The binder covers a mixed surface on its target, a cytoplasmic protein from Gammaproteobacteria. Target helices provide a hydrophobic patch with a lysine at its edge, as well as clusters of acidic side chains, and a short strand completes the site.

Target sequence: MESNIASSAVTITLNARLESERRIDLQDAITQVMEKLDKEIYVIGGETLLSEHGEPEKCKIQLAVDDANGENISLILQMISSMISPKGSKLHINNDEAEIEFGHEEGLAIYINGSDLSEDVYQNSDINEVIERCDELIEDIGTIQGTWDGSTETALYFYGESFAAMVELLQPYLDSEPLCQKARLVQIA

The starting design is a 65-residue minibinder: NSSSKNLPRWKRRLIKKKLKFIVRFRSKDPEIGEAILELIDSIDDDEFDEEQAEEVLEEFYSREQ

Backbone model:
């Protein structure tokens, strides 16, 4: 049995629109578990991939893995998937052409209109209440993972079991809430 | 978040999920792991913070000694 361990760079690309703070939380959680499991798996970097307007689109977590064998790769996939598992996420080892696609959660972005509603709506509404109400309405099947404040819209990003089910749970509230008028609903995973 | 340290309920839920992840993957005794997961779930989302997460982790490690 070879005792040498070739160091490998393992890159996780999450198809998830996370704030950098949340991505760093995931990195910290991985580090804490790997240190206690006494594994030679280290977070060496991360980045949030942004659109030209600064909106999060995907993120990457980079690991140094001394032995990129099946057991360690399976452990990494299990750990990441238990935290968040958006469809279209990938794991890539070094320059290997093969990618491991993973993820089963669907994603919903709600783009709240920040410019086209009457001034009375903006003066009399609290977006934090909208965020909490949406989170509460879908809490059995999904989770809000972040927000983004653009120049004309505020985005809310949810991941869960089903895009369609999250929309069904939210739609009556969205129809009735003045701040949510003209909102755009987009499937993001 | 961007302007002040405010822990809205949805962020407290993310702290809970992080804590449950750590317990799930580090548990050596399934009965202790399950008890700690139940303890985490018993704490109101509106009151969960990082200090309580540290206390729960300390209890978890203590039981697995």
């Amino acid at each position: 049995m070879e005792s040498n361990i070739a160091s490998s760079a393992v890159t996780i690309t999450l198809n998830a629109r996370l704030e950098s703070e949340r991505r760093i939380d995931l990195q910290d959680a991985i580090t804490q578990v790997m240190e206690k499991l006494d594994k030679e798996i280290y977070v060496i970097g991360g980045e949030t991939l942004l659109s030209e307007h600064g909106e999060p689109e995907k993120c990457k977590i980079q690991l140094a893995v001394d032995d990129a064998n099946g057991e360690n790769i399976s452990l990494i996939l299990q750990m990441i998937s238990s935290m968040i598992s958006p469809k279209g996420s990938k794991l890539h080892i070094n320059n290997d052409e093969a990618e491991i696609e993973f993820g089963h959660e669907e994603g919903l972005a709600i783009y709240i209109n920040g410019s086209d509603l009457s001034e009375d709506v903006y003066q009399n509404s609290d977006i934090n209440e909208v965020i909490e109400r949406c989170d509460e309405l879908i809490e059995d099947i999904g989770t809000i993972q972040g927000t983004w404040d653009g120049s004309t819209e505020t985005a809310l990003y949810f991941y869960g079991e089903s895009f369609a089910a999250m929309v069904e749970l939210l739609q009556p509230y969205l129809d009735s809430e003045p701040l949510c008028q003209k909102a755009r609903l987009v499937q993001i995973a | 978040n961007s302007s002040s340290k405010n822990l809205p309920r949805w962020k407290r839920r993310l702290i809970k999920k992080k804590l449950k992840f750590i317990v799930r993957f580090r548990s050596k005794d399934p009965e202790i792991g399950e008890a700690i997961l139940e303890l985490i779930d018993s704490i109101d989302d509106d009151e969960f913070d990082e200090e309580q997460a540290e206390e729960v982790l300390e209890e978890f490690y203590s039981r697995e000694q």

Its first helix lies across the site, with W10 against the strand, R9, R13 and K18 facing the acidic groups, and F21 and F25 on the hydrophobic patch. All structures and changes in binding described here are computed predictions, not measurements.

## Mutant 1: R9H

R9H ranks lower than the starting design, which remains the running best. Binder R9 forms salt bridges with target D135 and E139, and its backbone hydrogen-bonds to E132. A shorter, mostly neutral histidine plausibly suits this acidic cluster less well, but the mutant cannot be placed reliably enough to confirm this.

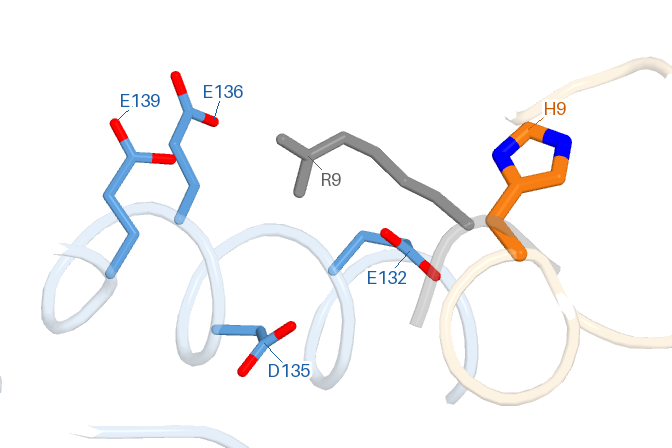
R9H beside target E132, D135, E136 and E139, with the old side chain in gray, the new one in orange and target residues in blue. Dashes in these pictures mark polar contacts in a single prediction; the discussion ignores those that don't recur across predictions.

## Mutant 2: F21V

With F21V, the modelled interaction gets much stronger. The phenylalanine lies against target A29, V33, M79 and M83, whereas the valine meets S82 and M83. Elsewhere, binder L14 reaches target Q145, binder K18 gains a salt bridge to target D28, and binder R13 replaces R9 as the partner of target E139. The smaller side chain may let the whole helix settle better. F21V is carried forward in the running best.

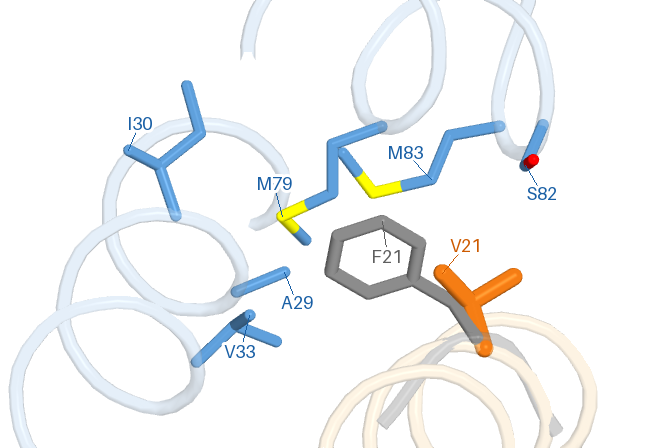
F21V among target A29, V33, M79, S82 and M83.

## Mutant 3: R9K/L14S/K18D

R9K/L14S/K18D ranks lower than the running best. Binder K9 keeps the backbone hydrogen bond to target E132, but S14 only grazes target R22, where leucine rested on both R22 and Q145. D18 trades salt bridges with target D25 and D28 for pairing with R22, and brings negative charge close to D25. Lost packing and repulsion could both contribute.

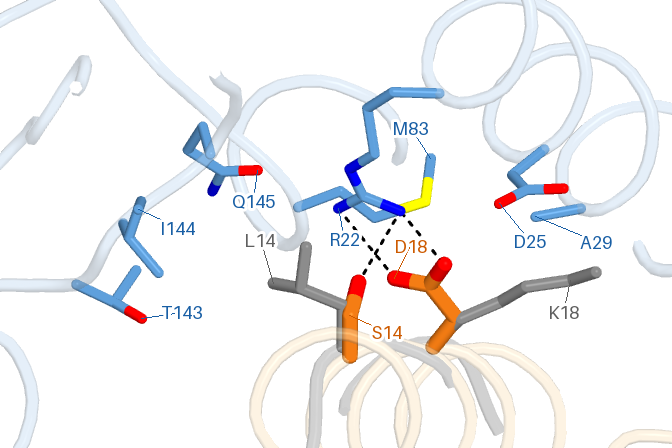
K18D and L14S with target R22, D25, A29 and Q145.

## Mutant 4: R9E/W10S/R26Y

R9E/W10S/R26Y makes the modelled interaction much weaker, and no dependable pose emerges. In the running best, binder W10 spreads over target I131, E132, I144, G146 and T147, an area serine could not cover. R9E would also put an acid near the acidic cluster, while R26Y puts a ring beside target K36. Their separate effects are unknown.

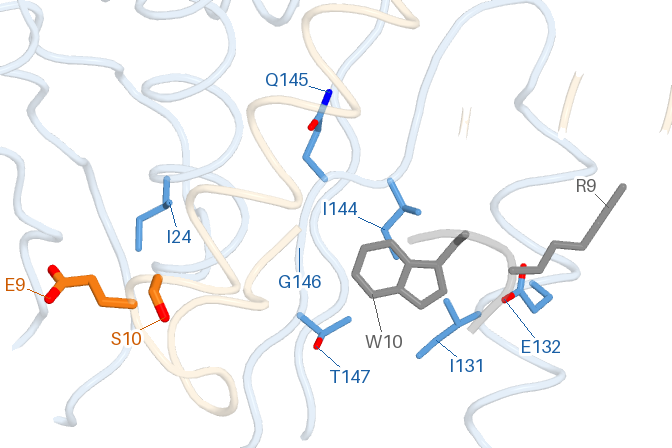
W10S and R9E, laid onto the earlier design's pose, with target I131, E132, I144, G146 and T147.

## Mutant 5: R9K/K17Q/F25D

The combination R9K/K17Q/F25D ranks far lower, and its placement is uncertain. Before substitution, binder K17 hydrogen-bonds to target T143, and binder F25 nestles among target V33, L75, Q78, M79 and S82. Burying an aspartate in such a largely nonpolar setting is probably costly, although the accompanying substitutions may share the responsibility.

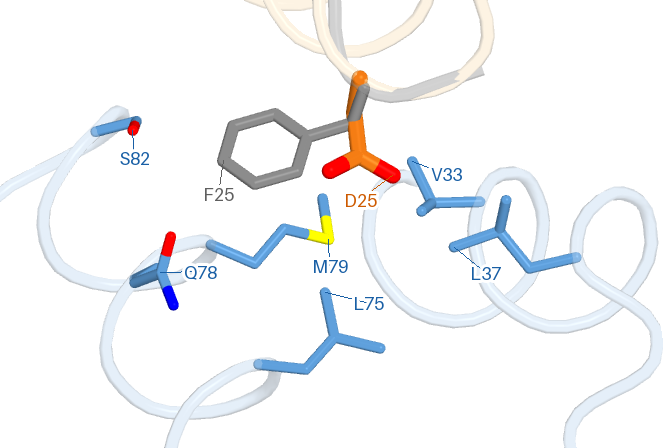
F25D, superimposed on the earlier design's pose, among target V33, L75, Q78, M79 and S82.

## Mutant 6: R24M

R24M leaves the ranking essentially unchanged and is not kept. Binder R24 has no lasting target contact, and methionine only brushes target Q78. The pose shifts: binder R9 and W10 lose their backbone hydrogen bonds to target E132, and W10 leaves target I131. In return, R9, W10 and L14 gain contacts with target E139, R22 and D25, respectively, and the changes appear to balance.

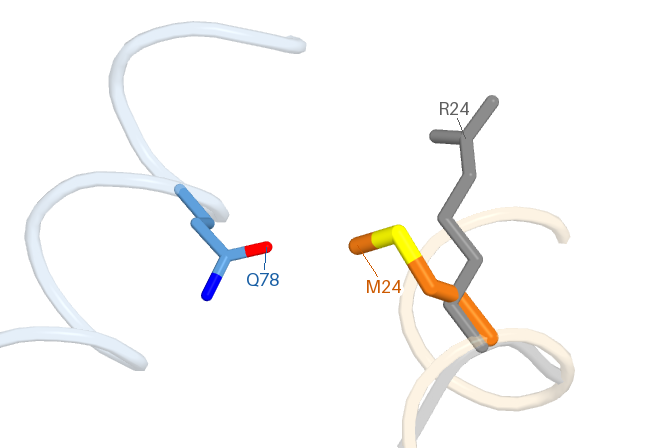
R24M near target Q78, with the old binder laid onto the new pose.

## Mutant 7: L19A/I22N/Q52V

For L19A/I22N/Q52V, the modelled interaction gets much weaker, with no reliable pose. Only I22 among these binder residues steadily touches the target, at A29, Q32 and V33, where polar asparagine is likely a poor match. L19A and Q52V might instead affect the binder's own fold.

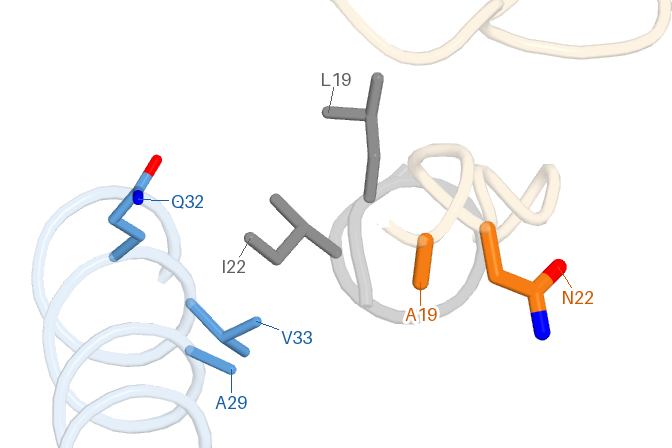
I22N and L19A, laid onto the earlier design's pose, with target A29, Q32 and V33.

## Mutant 8: R9A/R13D/F25Y

R9A/R13D/F25Y ranks far below the running best, and its contacts cannot be assigned with confidence. Binder R13 pairs with target D135 and E139, which aspartate would be expected to repel, and R9A removes further positive charge. F25Y adds a hydroxyl group that the hydrophobic patch may accommodate poorly. Any of these could account for the drop.

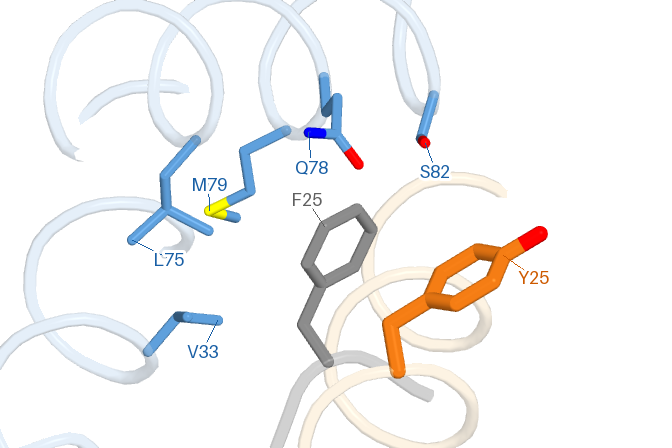
F25Y, overlaid on the earlier design's pose, with target V33, L75, Q78, M79 and S82.

## Mutant 9: L14M/I22V/F25I

L14M/I22V/F25I yields a much weaker modelled interaction and no clear placement. Each substitution preserves hydrophobicity but reshapes a packing residue: binder L14 against target R22 and Q145, and binder I22 and F25 around target V33. This suggests that nonpolar character alone is insufficient at one or more of these positions.

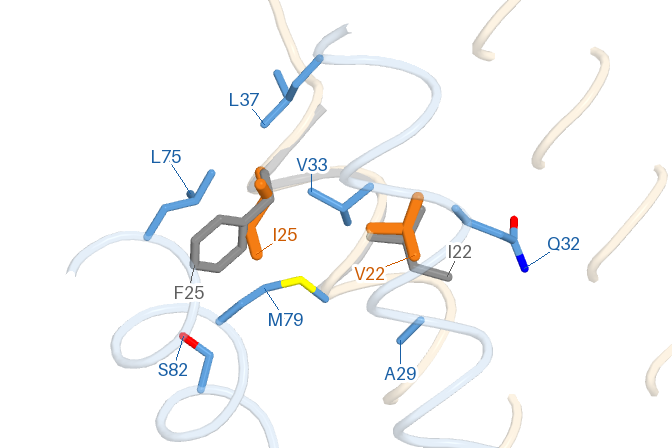
F25I and I22V, laid onto the earlier design's pose, with target A29, Q32, V33, L75 and M79.

## Mutant 10: K18N/I22A/E50R

With K18N/I22A/E50R, the design ranks far lower, and its pose is unresolved. Neutral asparagine cannot form the salt bridges of binder K18 to target D25 and D28, and alanine offers less packing surface than binder I22. E50R removes an acid near target D25, which might help in principle, but no benefit is visible in this combination.

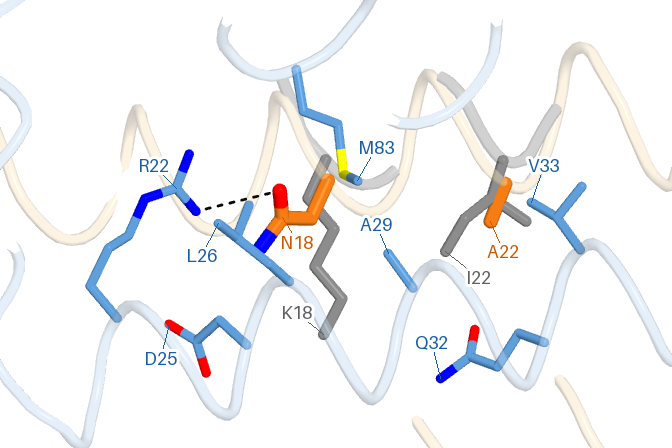
K18N and I22A with target D25, A29, Q32 and V33.

## Mutant 11: R9S/K17R/R26K

After R9S/K17R/R26K, the modelled interaction is much weaker. Binder S9 scarcely reaches target E132, and binder R17 loses the hydrogen bond to target T143 while approaching the like charge of target R22. K26 still lies against target Q32, V33 and K36, but lacks arginine's hydrogen bond to the Q32 backbone. Binder R13 also loses target E139, so the cost seems spread along the helix.

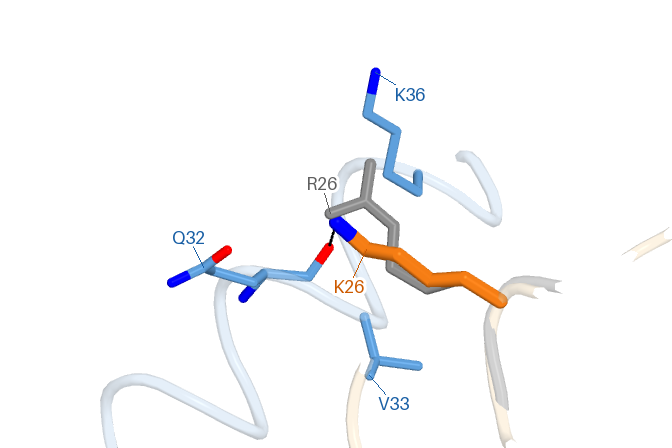
R26K beside target Q32, V33 and K36.

## Mutant 12: I22L

I22L ranks far lower than the running best. Isoleucine sits against target A29, Q32 and V33, whereas leucine only skims Q32 and V33. Farther away, binder W10 loses target E132 and binder K11 loses its salt bridge to target E21, although binder R9 gains pairing with D135 and E139. Because the two side chains are isomers, the likely cause is shape: isoleucine's branching near the backbone may help seat the helix.

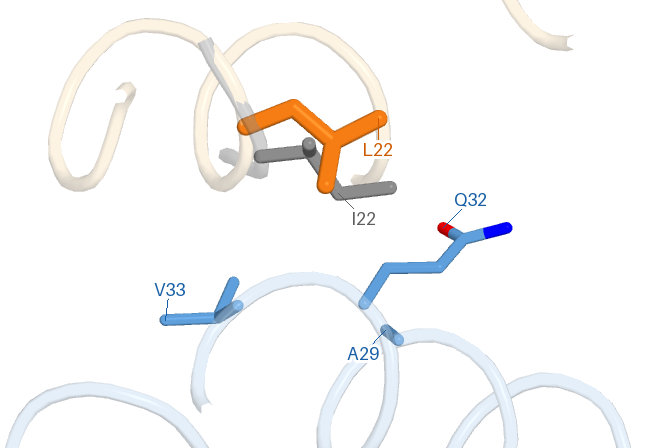
I22L with target A29, Q32 and V33.

## Mutant 13: K18F/F25L/R26W

K18F/F25L/R26W greatly weakens the modelled interaction. Binder F18 meets target M83 but gives up the salt bridges to D25 and D28. Binder L25 retains only target S82, while W26 takes over V33, L75 and M79 and also reaches L37. The new aromatic packing apparently does not compensate for what is lost.

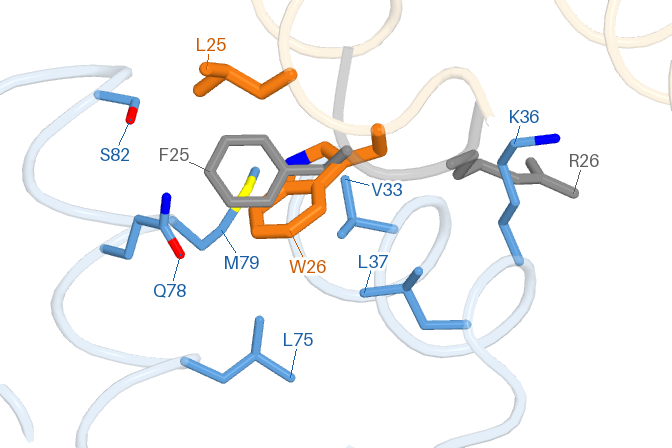
R26W and F25L among target V33, L37, L75, M79 and S82.

## Mutant 14: I15L/R26V/R63L

I15L/R26V/R63L ranks far higher and becomes the running best. Binder V26 gives up the hydrogen bond to the target Q32 backbone, but keeps contact with V33 and K36 without placing positive charge beside that lysine. Binder V21 additionally reaches target M79. Relief of repulsion by a compact residue is a plausible explanation, as binder positions 15 and 63 have no steady target contact before or after. Indirect contributions from those substitutions cannot be excluded.

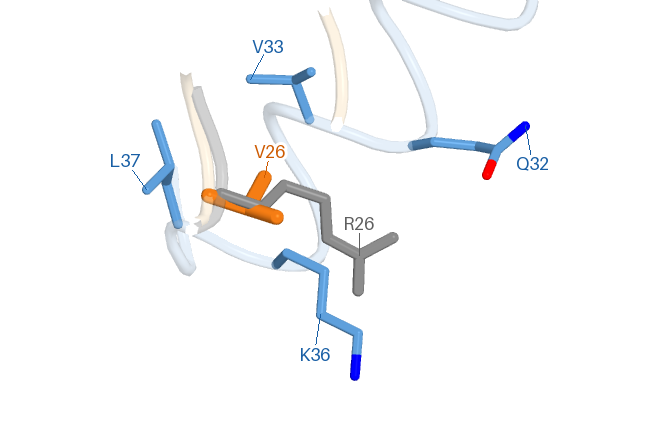
R26V with target Q32, V33, K36 and L37.

## Mutant 15: Y61H

Y61H ranks about level with the running best and is not carried forward. Both tyrosine and histidine, on the binder's third helix, rest against target K36, suggesting that either ring serves for this contact.

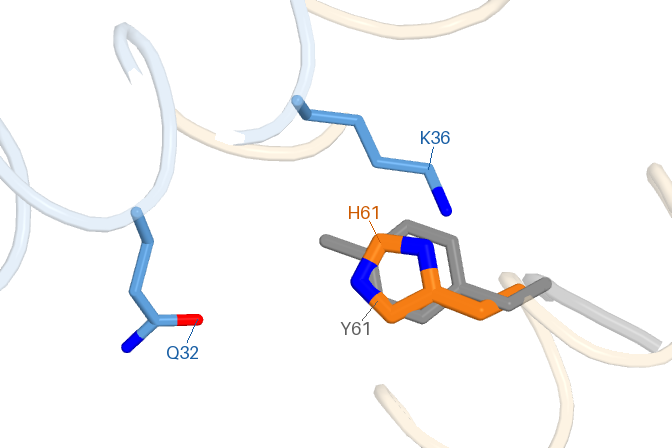
Y61H near target Q32 and K36.

## Mutant 16: V26A

With V26A, the modelled interaction stays about the same, so valine is retained. Alanine still touches target V33 and K36, and its backbone hydrogen-bonds to K36. Binder K28 and F60 also gain contact with that lysine, while binder V21 loses target M79. These exchanges seem to offset one another.

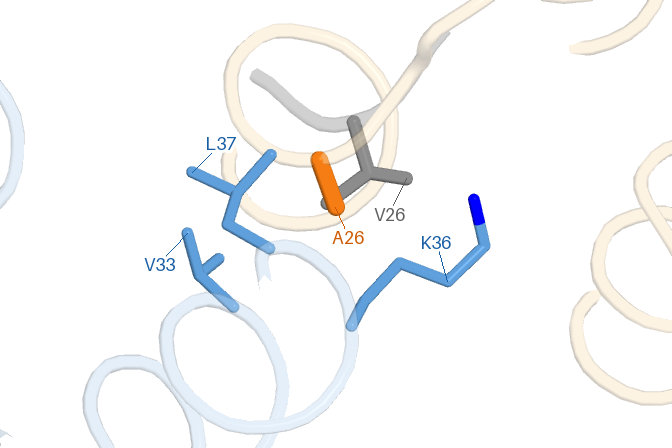
V26A beside target V33, K36 and L37.

## What the predictions favor

The best design overall is mutant 14, which carries I15L/F21V/R26V/R63L relative to the start, ranks far higher than it and has a confidently predicted interface.

Final sequence: NSSSKNLPRWKRRLLKKKLKVIVRFVSKDPEIGEAILELIDSIDDDEFDEEQAEEVLEEFYSLEQ

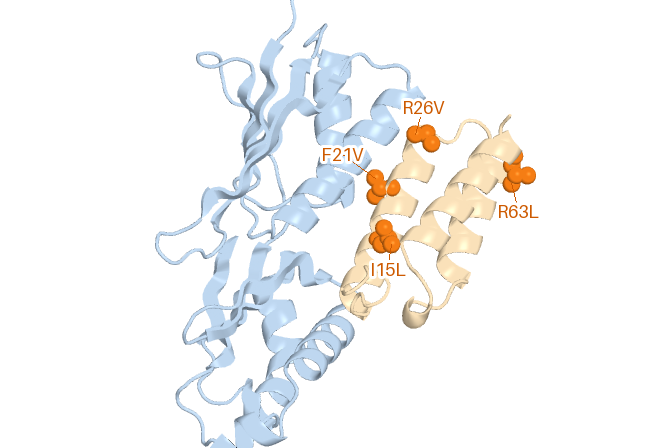
The whole final complex, with the target in pale blue, the binder in pale orange and side chains that differ from the start as orange spheres.

The predictions favor a binder helix that offers positive charge where the target is acidic. Binder R9 and R13 face target E132, D135, E136 and E139, binder K11 pairs with target E21, and binder K18 with target D25 and D28. Along the target strand, the binder supplies a broad aromatic W10, an aliphatic L14 and a hydrogen bond from K17. Support for these preferences comes mostly from contacts and combined substitutions.

On the hydrophobic patch, the predictions favor fit over bulk. Single substitutions support valine over phenylalanine at binder position 21, and isoleucine over leucine at 22. Less direct evidence supports phenylalanine at 25 and a small, uncharged residue at 26, where valine and alanine fare alike. Binder positions 24 and 61 tolerate the replacements tried. The predictions argue against acids at binder positions 9, 13 and 18, polar or reshaped side chains at 22 and 25, and positive or bulky residues at 26, beside target K36.